Antibody Fv variants against a VOC domain-containing protein

The binder covered a surface of a VOC domain-containing protein from Pseudomonadota formed by a helix, the loop after it and neighbouring strands, where hydrophobic side chains lay among charged ones. All structures and effects on binding described here came from a structure prediction model, not from experiment.

Target sequence: MIEFKWDHLQLCSADAEATAAWFARCLNAEIVRRPGRVDLRIGSINLFITSLASAQTVRPHEEQRQGIDHFGVVVDDLDAAFEHLLRCDAEIVEPVKRVRPGVRACFVRSPGDILVEILERRPAEMTFT

Starting design: VH: QVQLQESGPGLVKPSETLSLTCTVSGFPVTSYDNHWVRQAPGKGLEWLGVIRYKGNTYYNTPFTSRLTISVDTSKNQFSLKLSSVTAADTAVYYCARSYSFALLHWGQGTLVTVSS VL: EIVLTQSPDFQSVTPKEKVTITCRASQSIYLSLHWYQQKPDQSPKLLIKHAKFLQSGIPSRFSGSGSGTDFTLTINSLEAEDAATYYCQQSQSNIRTFGQGTKLEIK

A model of the two together, with the target as the first chain:
Amino acid sequence: MIEFKWDHLQLCSADAEATAAWFARCLNAEIVRRPGRVDLRIGSINLFITSLASAQTVRPHEEQRQGIDHFGVVVDDLDAAFEHLLRCDAEIVEPVKRVRPGVRACFVRSPGDILVEILERRPAEMTFT
Amino acid sequence: QVQLQESGPGLVKPSETLSLTCTVSGFPVTSYDNHWVRQAPGKGLEWLGVIRYKGNTYYNTPFTSRLTISVDTSKNQFSLKLSSVTAADTAVYYCARSYSFALLHWGQGTLVTVSS
Amino acid sequence: EIVLTQSPDFQSVTPKEKVTITCRASQSIYLSLHWYQQKPDQSPKLLIKHAKFLQSGIPSRFSGSGSGTDFTLTINSLEAEDAATYYCQQSQSNIRTFGQGTKLEIK
Repeated sequence: MIEFKWDHLQLCSADAEATAAWFARCLNAEIVRRPGRVDLRIGSINLFITSLASAQTVRPHEEQRQGIDHFGVVVDDLDAAFEHLLRCDAEIVEPVKRVRPGVRACFVRSPGDILVEILERRPAEMTFT
Repeated sequence: QVQLQESGPGLVKPSETLSLTCTVSGFPVTSYDNHWVRQAPGKGLEWLGVIRYKGNTYYNTPFTSRLTISVDTSKNQFSLKLSSVTAADTAVYYCARSYSFALLHWGQGTLVTVSS
Repeated sequence: EIVLTQSPDFQSVTPKEKVTITCRASQSIYLSLHWYQQKPDQSPKLLIKHAKFLQSGIPSRFSGSGSGTDFTLTINSLEAEDAATYYCQQSQSNIRTFGQGTKLEIK
């Protein structure tokens, strides 16, 4: 049986160093610099950033398009993370909301108009069934 | 440099439609949430509504039947239309852009007088 | 609708004094409260965002505090240029609202 495993996400940015700095500052990403690219780690997820020679940022518009809408990261304490994001002056695009039972989230806009969902998952309460 | 500038007629007759445009420079009009706020002479600020970056709109309750906010991406503008105006709609009208829900950038305001 | 009630409506103040303005929300708005300064014949200017975070370029004599329903704007050591009308505004609801305003004048 063929086993597929996560390896990385690849980001393209007009300024790879500035993008990496934002993730390090706002999301506490670990930066690992390599020749010709900047690598990031958030928990177990690798993000690789390459520079584009002439990149234009196009913000989301009135209609959905096919492709990646956002990616998500999880935190233990969303209220603390939200205050940290405000202190970093990160662009909040959706405030802290209950998404579904046991899950709260907010959204930030990262450089290059890439939306990031910041989630808090509560353990399911023990109930008898 | 981010700049917002209101434009439109300064005088509108009662029962007609007040129409204003905000021209945005320094960033695409679809990049942020865009708001209209007004201030009657000698009175406080009154929030009218917002068109969000995804194109969805929310209007203050008294205006839901009379107010339309829209975007023209080709001109980098967003607009306000307020129908069936009366003298009570005489005010300075501001366009504004929010960042993280705070109204960070404001136009200079334009006075609209509703008079026969 | 979330109603914001400011206090006082008006205050005559002396330079160098500490000034406190309050804003009370009709229901919990967490940290979603912002403070603006408006001088005569000018557009409002953002001072404090999310209850307590000072906007870039605003003098450090301005500070904000509170959460939930009770919020405070403080001006430590008032300056003559701080004579203005101050507004709170909430963004917890999709329908935003402003407080009625607090006017500060110099004695």

The prefixes H: and L: mark the binder's heavy and light chains, and unprefixed residues belong to the target. Numbering is sequential along each chain and follows no antibody scheme. Each round edited the current lead, initially the starting design, and was compared with it.

(1) With arginine in place of H:Tyr32 and phenylalanine in place of L:Tyr30, the design ranked higher and became the current lead. In CDR-H1, arginine kept the tyrosine's packing against Glu91 and added a salt bridge to it, despite the positive Arg109 nearby. In CDR-L1, the tyrosine had rested on Phe82, whereas phenylalanine also reached Asp79 and Val96. Either charge pairing or broader packing could have helped, and this round did not separate them.

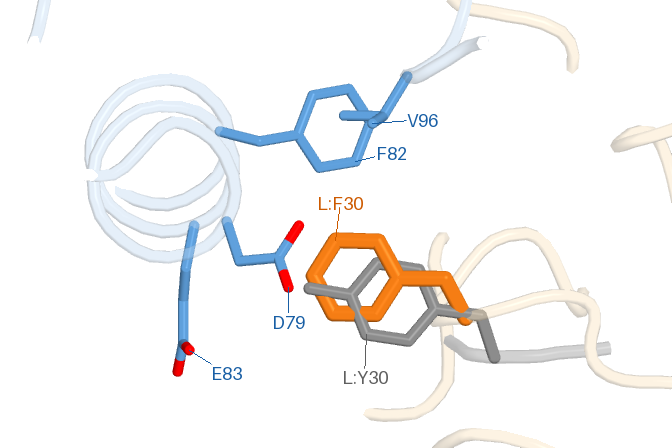
Phenylalanine in place of L:Tyr30, with the old side chain gray, the new one orange, and target residues Asp79, Phe82, Glu83 and Val96 blue. The close-ups each come from a single predicted structure, whose polar contacts are dashed; some don't hold up in repeat predictions, and the text doesn't count them.

(2) Leucine in place of L:His50, in CDR-L2, was predicted to bind worse and was dropped. Both side chains lay against Leu86 on the helix, and the small shifts elsewhere did not explain the loss.

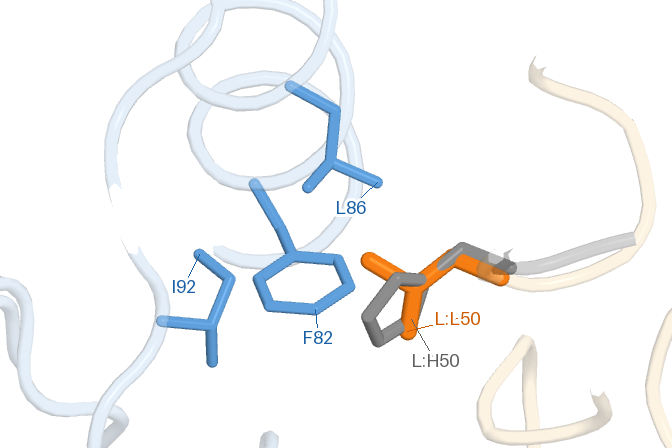
Leucine in place of L:His50, with Phe82, Leu86 and Ile92.

(3) Methionine in place of H:Ser100, in CDR-H3, ranked far lower, so serine stayed. Serine had hydrogen-bonded to the backbone of Ala90 and Ile92. Methionine lay along Ala90, Glu91 and Ile92 without those bonds, and light-chain contacts with Phe82, Asp89 and Val96 were lost. The longer side chain probably did not fit so close to the target's backbone.

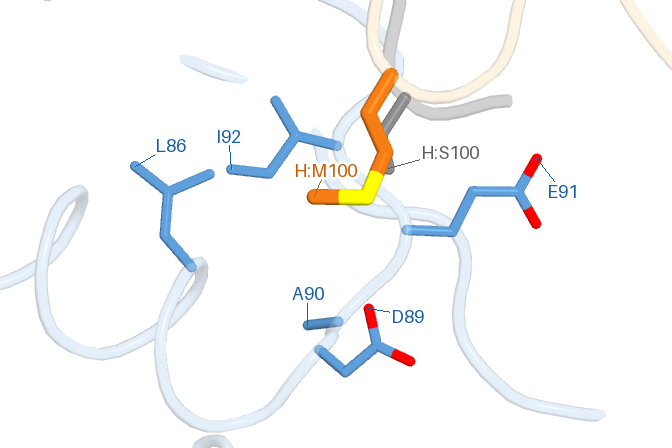
Methionine in place of H:Ser100, with Leu86, Asp89, Ala90, Glu91 and Ile92.

(4) Phenylalanine in place of H:Tyr53, in CDR-H2, was predicted to bind better and was carried forward. The ring remained on Val93 and now also met Leu115, while H:Arg32 came to rest against Arg109. Removing the hydroxyl plausibly let the ring settle better against the two aliphatic side chains.

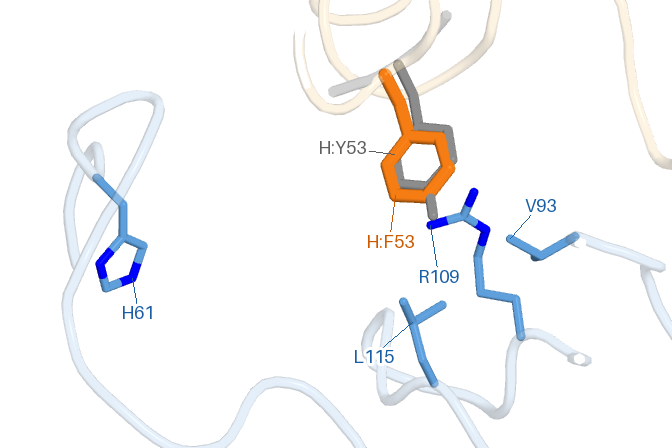
Phenylalanine in place of H:Tyr53, with His61, Val93, Arg109 and Leu115.

(5) Valine in place of H:Thr30, together with asparagine in place of L:Phe53, left the ranking about the same, and neither was kept. In CDR-H1, threonine had made no lasting contact and valine only grazed His61. In CDR-L2, asparagine exchanged the ring's packing against Leu86 and Arg87 for a hydrogen bond to the Leu86 backbone. That bond may have offset the losses, which included the salt bridge from L:Lys52 to Glu83.

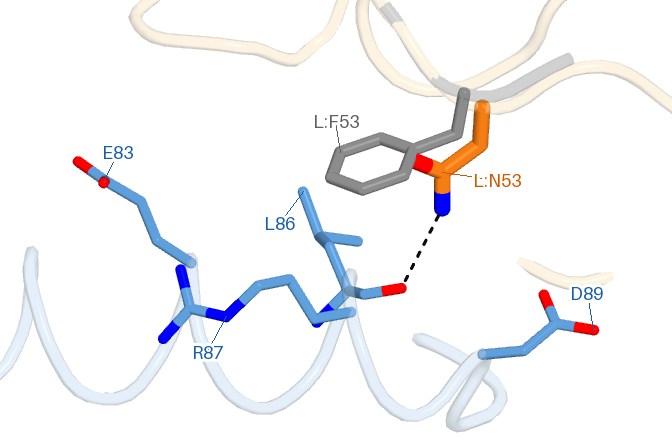
Asparagine in place of L:Phe53, with Glu83, Leu86, Arg87 and Asp89.

(6) Tyrosine in place of H:Arg32, a return to the starting residue, ranked lower, and arginine was retained. Tyrosine still touched Glu91 but could not form the salt bridge, and it lost the contact with Arg109. This isolated one edit from round 1 and suggested that a positive charge beside Glu91 outweighed any repulsion from Arg109.

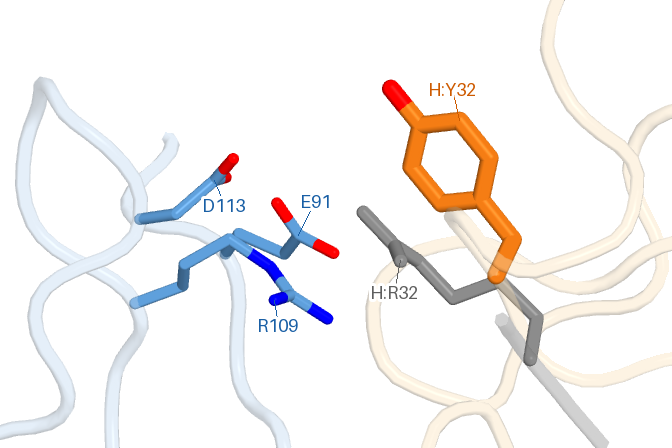
Tyrosine in place of H:Arg32, with Glu91, Arg109 and Asp113.

(7) The variant with arginine in place of L:Phe30 was predicted to bind worse and was set aside. The ring's contacts with Asp79, Phe82 and Val96 disappeared, and neighbouring L:Leu31 came away from Phe82 and Glu83. Arginine instead sat near the similarly charged Arg104. Lost hydrophobic packing and charge repulsion were both likely causes.

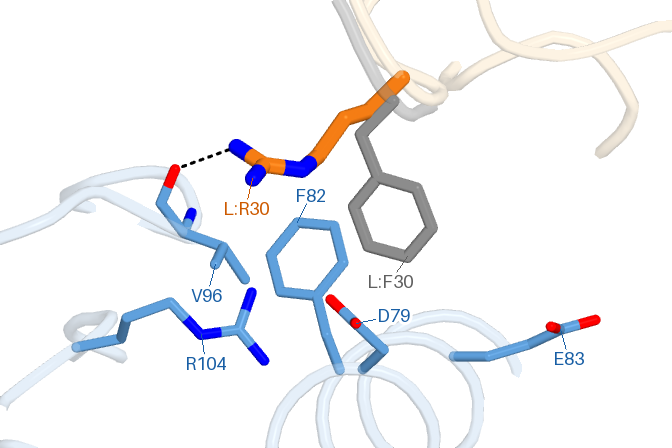
Arginine in place of L:Phe30, with Asp79, Phe82, Glu83, Val96 and Arg104.

(8) Leucine in place of H:Phe101, in CDR-H3, ranked higher and entered the current lead. It kept the ring's contacts with Ile92, Val93 and Pro95 but no longer pressed on Glu94. A smaller aliphatic side chain may have suited this nonpolar patch beside an acid. The contacts did not clearly explain the gain, however, since the L:Lys49 salt bridge to Asp89 and the L:Asn94 hydrogen bond to Lys97 were also lost.

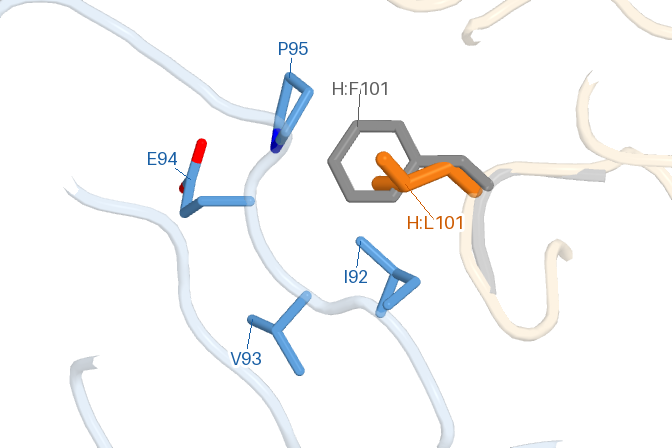
Leucine in place of H:Phe101, with Ile92, Val93, Glu94 and Pro95.

(9) Serine in place of H:Pro28, in CDR-H1, made no appreciable difference to the ranking and was not adopted. Neither residue held a steady contact with the target, which probably accounted for the result.

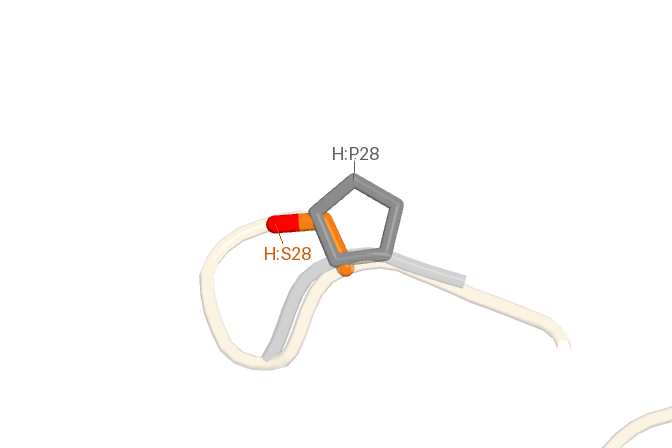
Serine in place of H:Pro28, with the old binder laid onto the new pose and no target residue near enough to draw.

(10) Predicted binding was essentially unchanged with aspartate in place of L:Asn94, in CDR-L3, and the current lead stood. Asparagine had only brushed Glu94 and Lys97. Aspartate formed a salt bridge with Lys97 but brought its negative charge near Glu94, so attraction and repulsion may have cancelled.

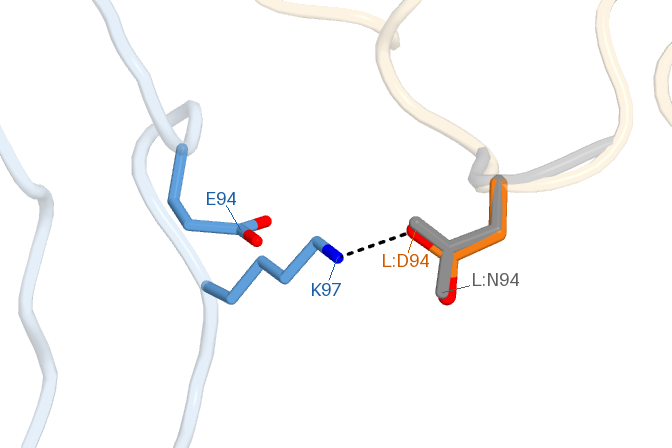
Aspartate in place of L:Asn94, with the target's Glu94 and Lys97.

(11) Glycine in place of H:Ser100, combined with aspartate in place of L:Asn94, ranked about level with the current lead, and neither was retained. Glycine gave up the serine's packing against Glu91 and its hydrogen bond to the Ile92 backbone, while aspartate behaved as in round 10. New contacts elsewhere, including L:Lys49 with Asp89 and L:His50 with Phe82, may have compensated. Read alongside round 3, this suggested that added bulk at H:100 cost more than a missing hydroxyl.

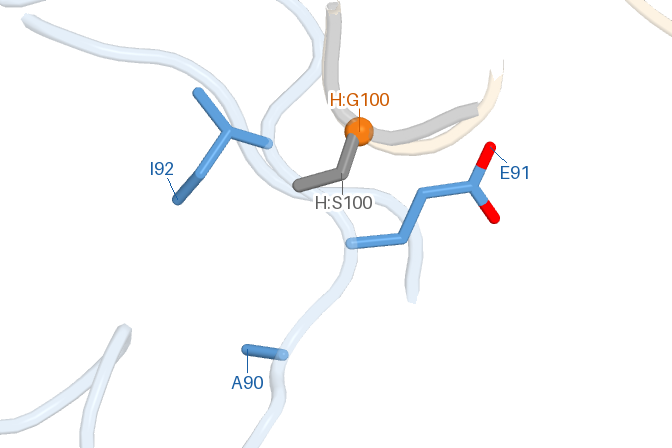
Glycine in place of H:Ser100, with Ala90, Glu91 and Ile92.

(12) Arginine in place of L:Lys49, a framework residue, ranked about the same and was not taken up. Lysine had scarcely reached Asp89 in the current lead, whereas arginine formed a salt bridge with it. Such pairs can yield little when water competes for both charges, which may have applied here.

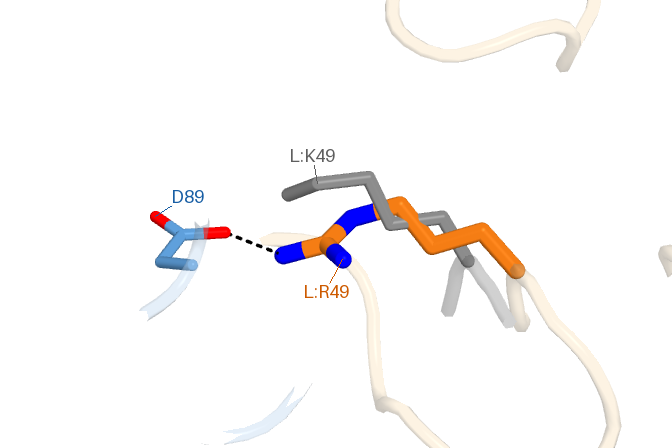
Arginine in place of L:Lys49, with Asp89.

(13) The ranking hardly moved with aspartate in place of H:Tyr99, in CDR-H3, and tyrosine stayed. Packing against Glu91 gave way to a like charge beside it, while L:Lys49 regained its salt bridge with Asp89. The contacts did not fully explain why the acid was tolerated.

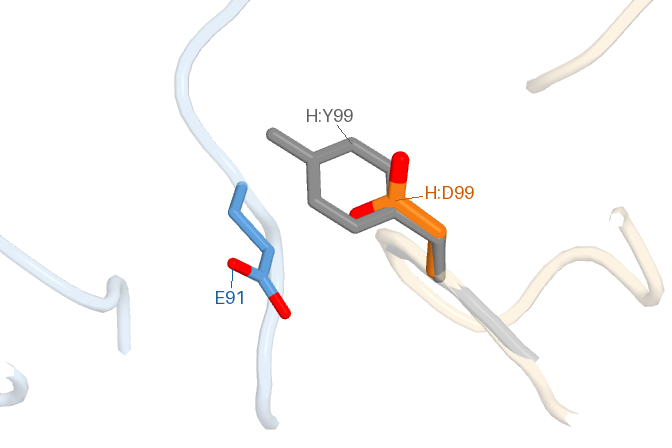
Aspartate in place of H:Tyr99, with Glu91.

(14) With tyrosine in place of H:Arg32 and asparagine in place of L:Gln92, the design was predicted to bind far worse and was discarded. Arginine had formed salt bridges with Glu91 and Asp113, but tyrosine only skimmed Glu91. In CDR-L3, glutamine had lain against Pro95 and hydrogen-bonded to the Val96 backbone, and the shorter asparagine hardly reached either. The binder also shifted on the target. The drop exceeded that of round 6, hinting that glutamine mattered too, although its edit was not tested alone.

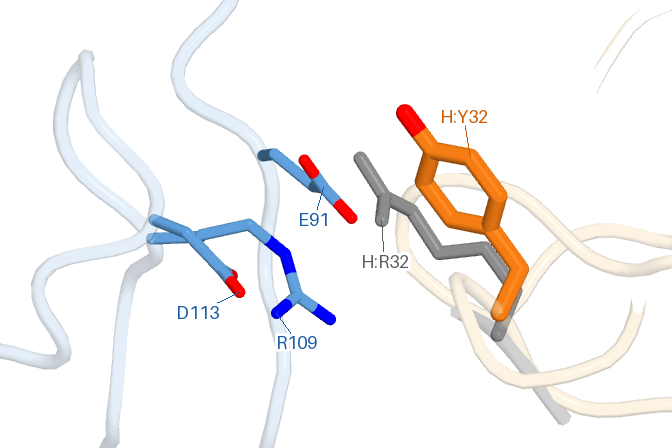
Tyrosine in place of H:Arg32, with Glu91, Arg109 and Asp113.

(15) Arginine in place of L:Ser32, in CDR-L1, ranked far lower and was rejected. Serine had made only glancing contact with Pro95. Arginine pressed against Phe82 and Pro95, but H:Leu101 lost contact with Val93, L:Phe30 with Val96 and L:Leu31 with Phe82. The large, charged side chain appeared to crowd a hydrophobic patch that other residues already covered.

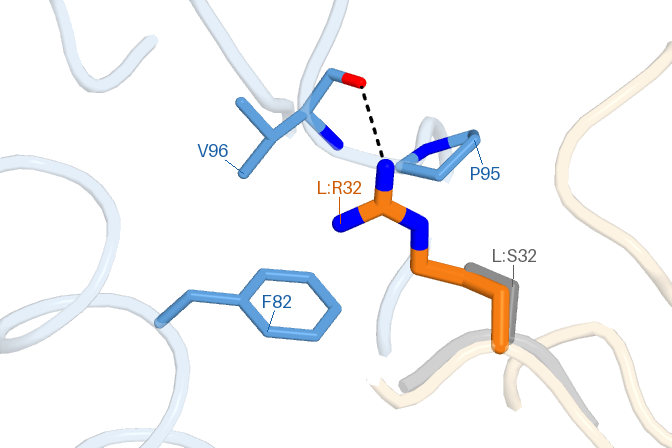
Arginine in place of L:Ser32, with Phe82, Pro95 and Val96.

The best design overall was that of round 8, which ranked far higher than the start and had a confidently predicted interface. It differed from the start by H:Arg32, H:Phe53, H:Leu101 and L:Phe30.

Final design: VH: QVQLQESGPGLVKPSETLSLTCTVSGFPVTSRDNHWVRQAPGKGLEWLGVIRFKGNTYYNTPFTSRLTISVDTSKNQFSLKLSSVTAADTAVYYCARSYSLALLHWGQGTLVTVSS VL: EIVLTQSPDFQSVTPKEKVTITCRASQSIFLSLHWYQQKPDQSPKLLIKHAKFLQSGIPSRFSGSGSGTDFTLTINSLEAEDAATYYCQQSQSNIRTFGQGTKLEIK

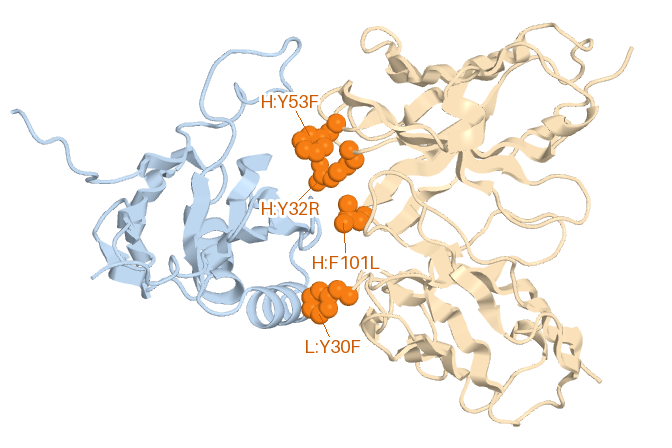
The whole final complex, with the target pale blue, the binder pale orange and the side chains that differ from the start as orange spheres.

Against this target, the predictions favored nonpolar side chains over the hydrophobic patches: phenylalanine at H:53 for Val93 and Leu115, and leucine at H:101 for Ile92, Val93 and Pro95. At L:30, facing Phe82 and Val96, they preferred phenylalanine to arginine, though its advantage over tyrosine was never isolated. They also favored arginine at H:32, paired with Glu91 and Asp113, and small residues at H:100 and L:32. Glutamine at L:92, long enough to reach the Val96 backbone, was probably worth keeping. H:Arg52 engaged Glu94 and the Val93 backbone, and L:Leu31 lay along the helix, but neither was varied.

Extra salt bridges to Asp89 or Lys97 brought no predicted gain. The changes to avoid, according to the predictions, were bulk at H:100 or L:32, a positive charge at L:30 near Arg104, leucine in place of L:His50, and loss of the positive charge at H:32.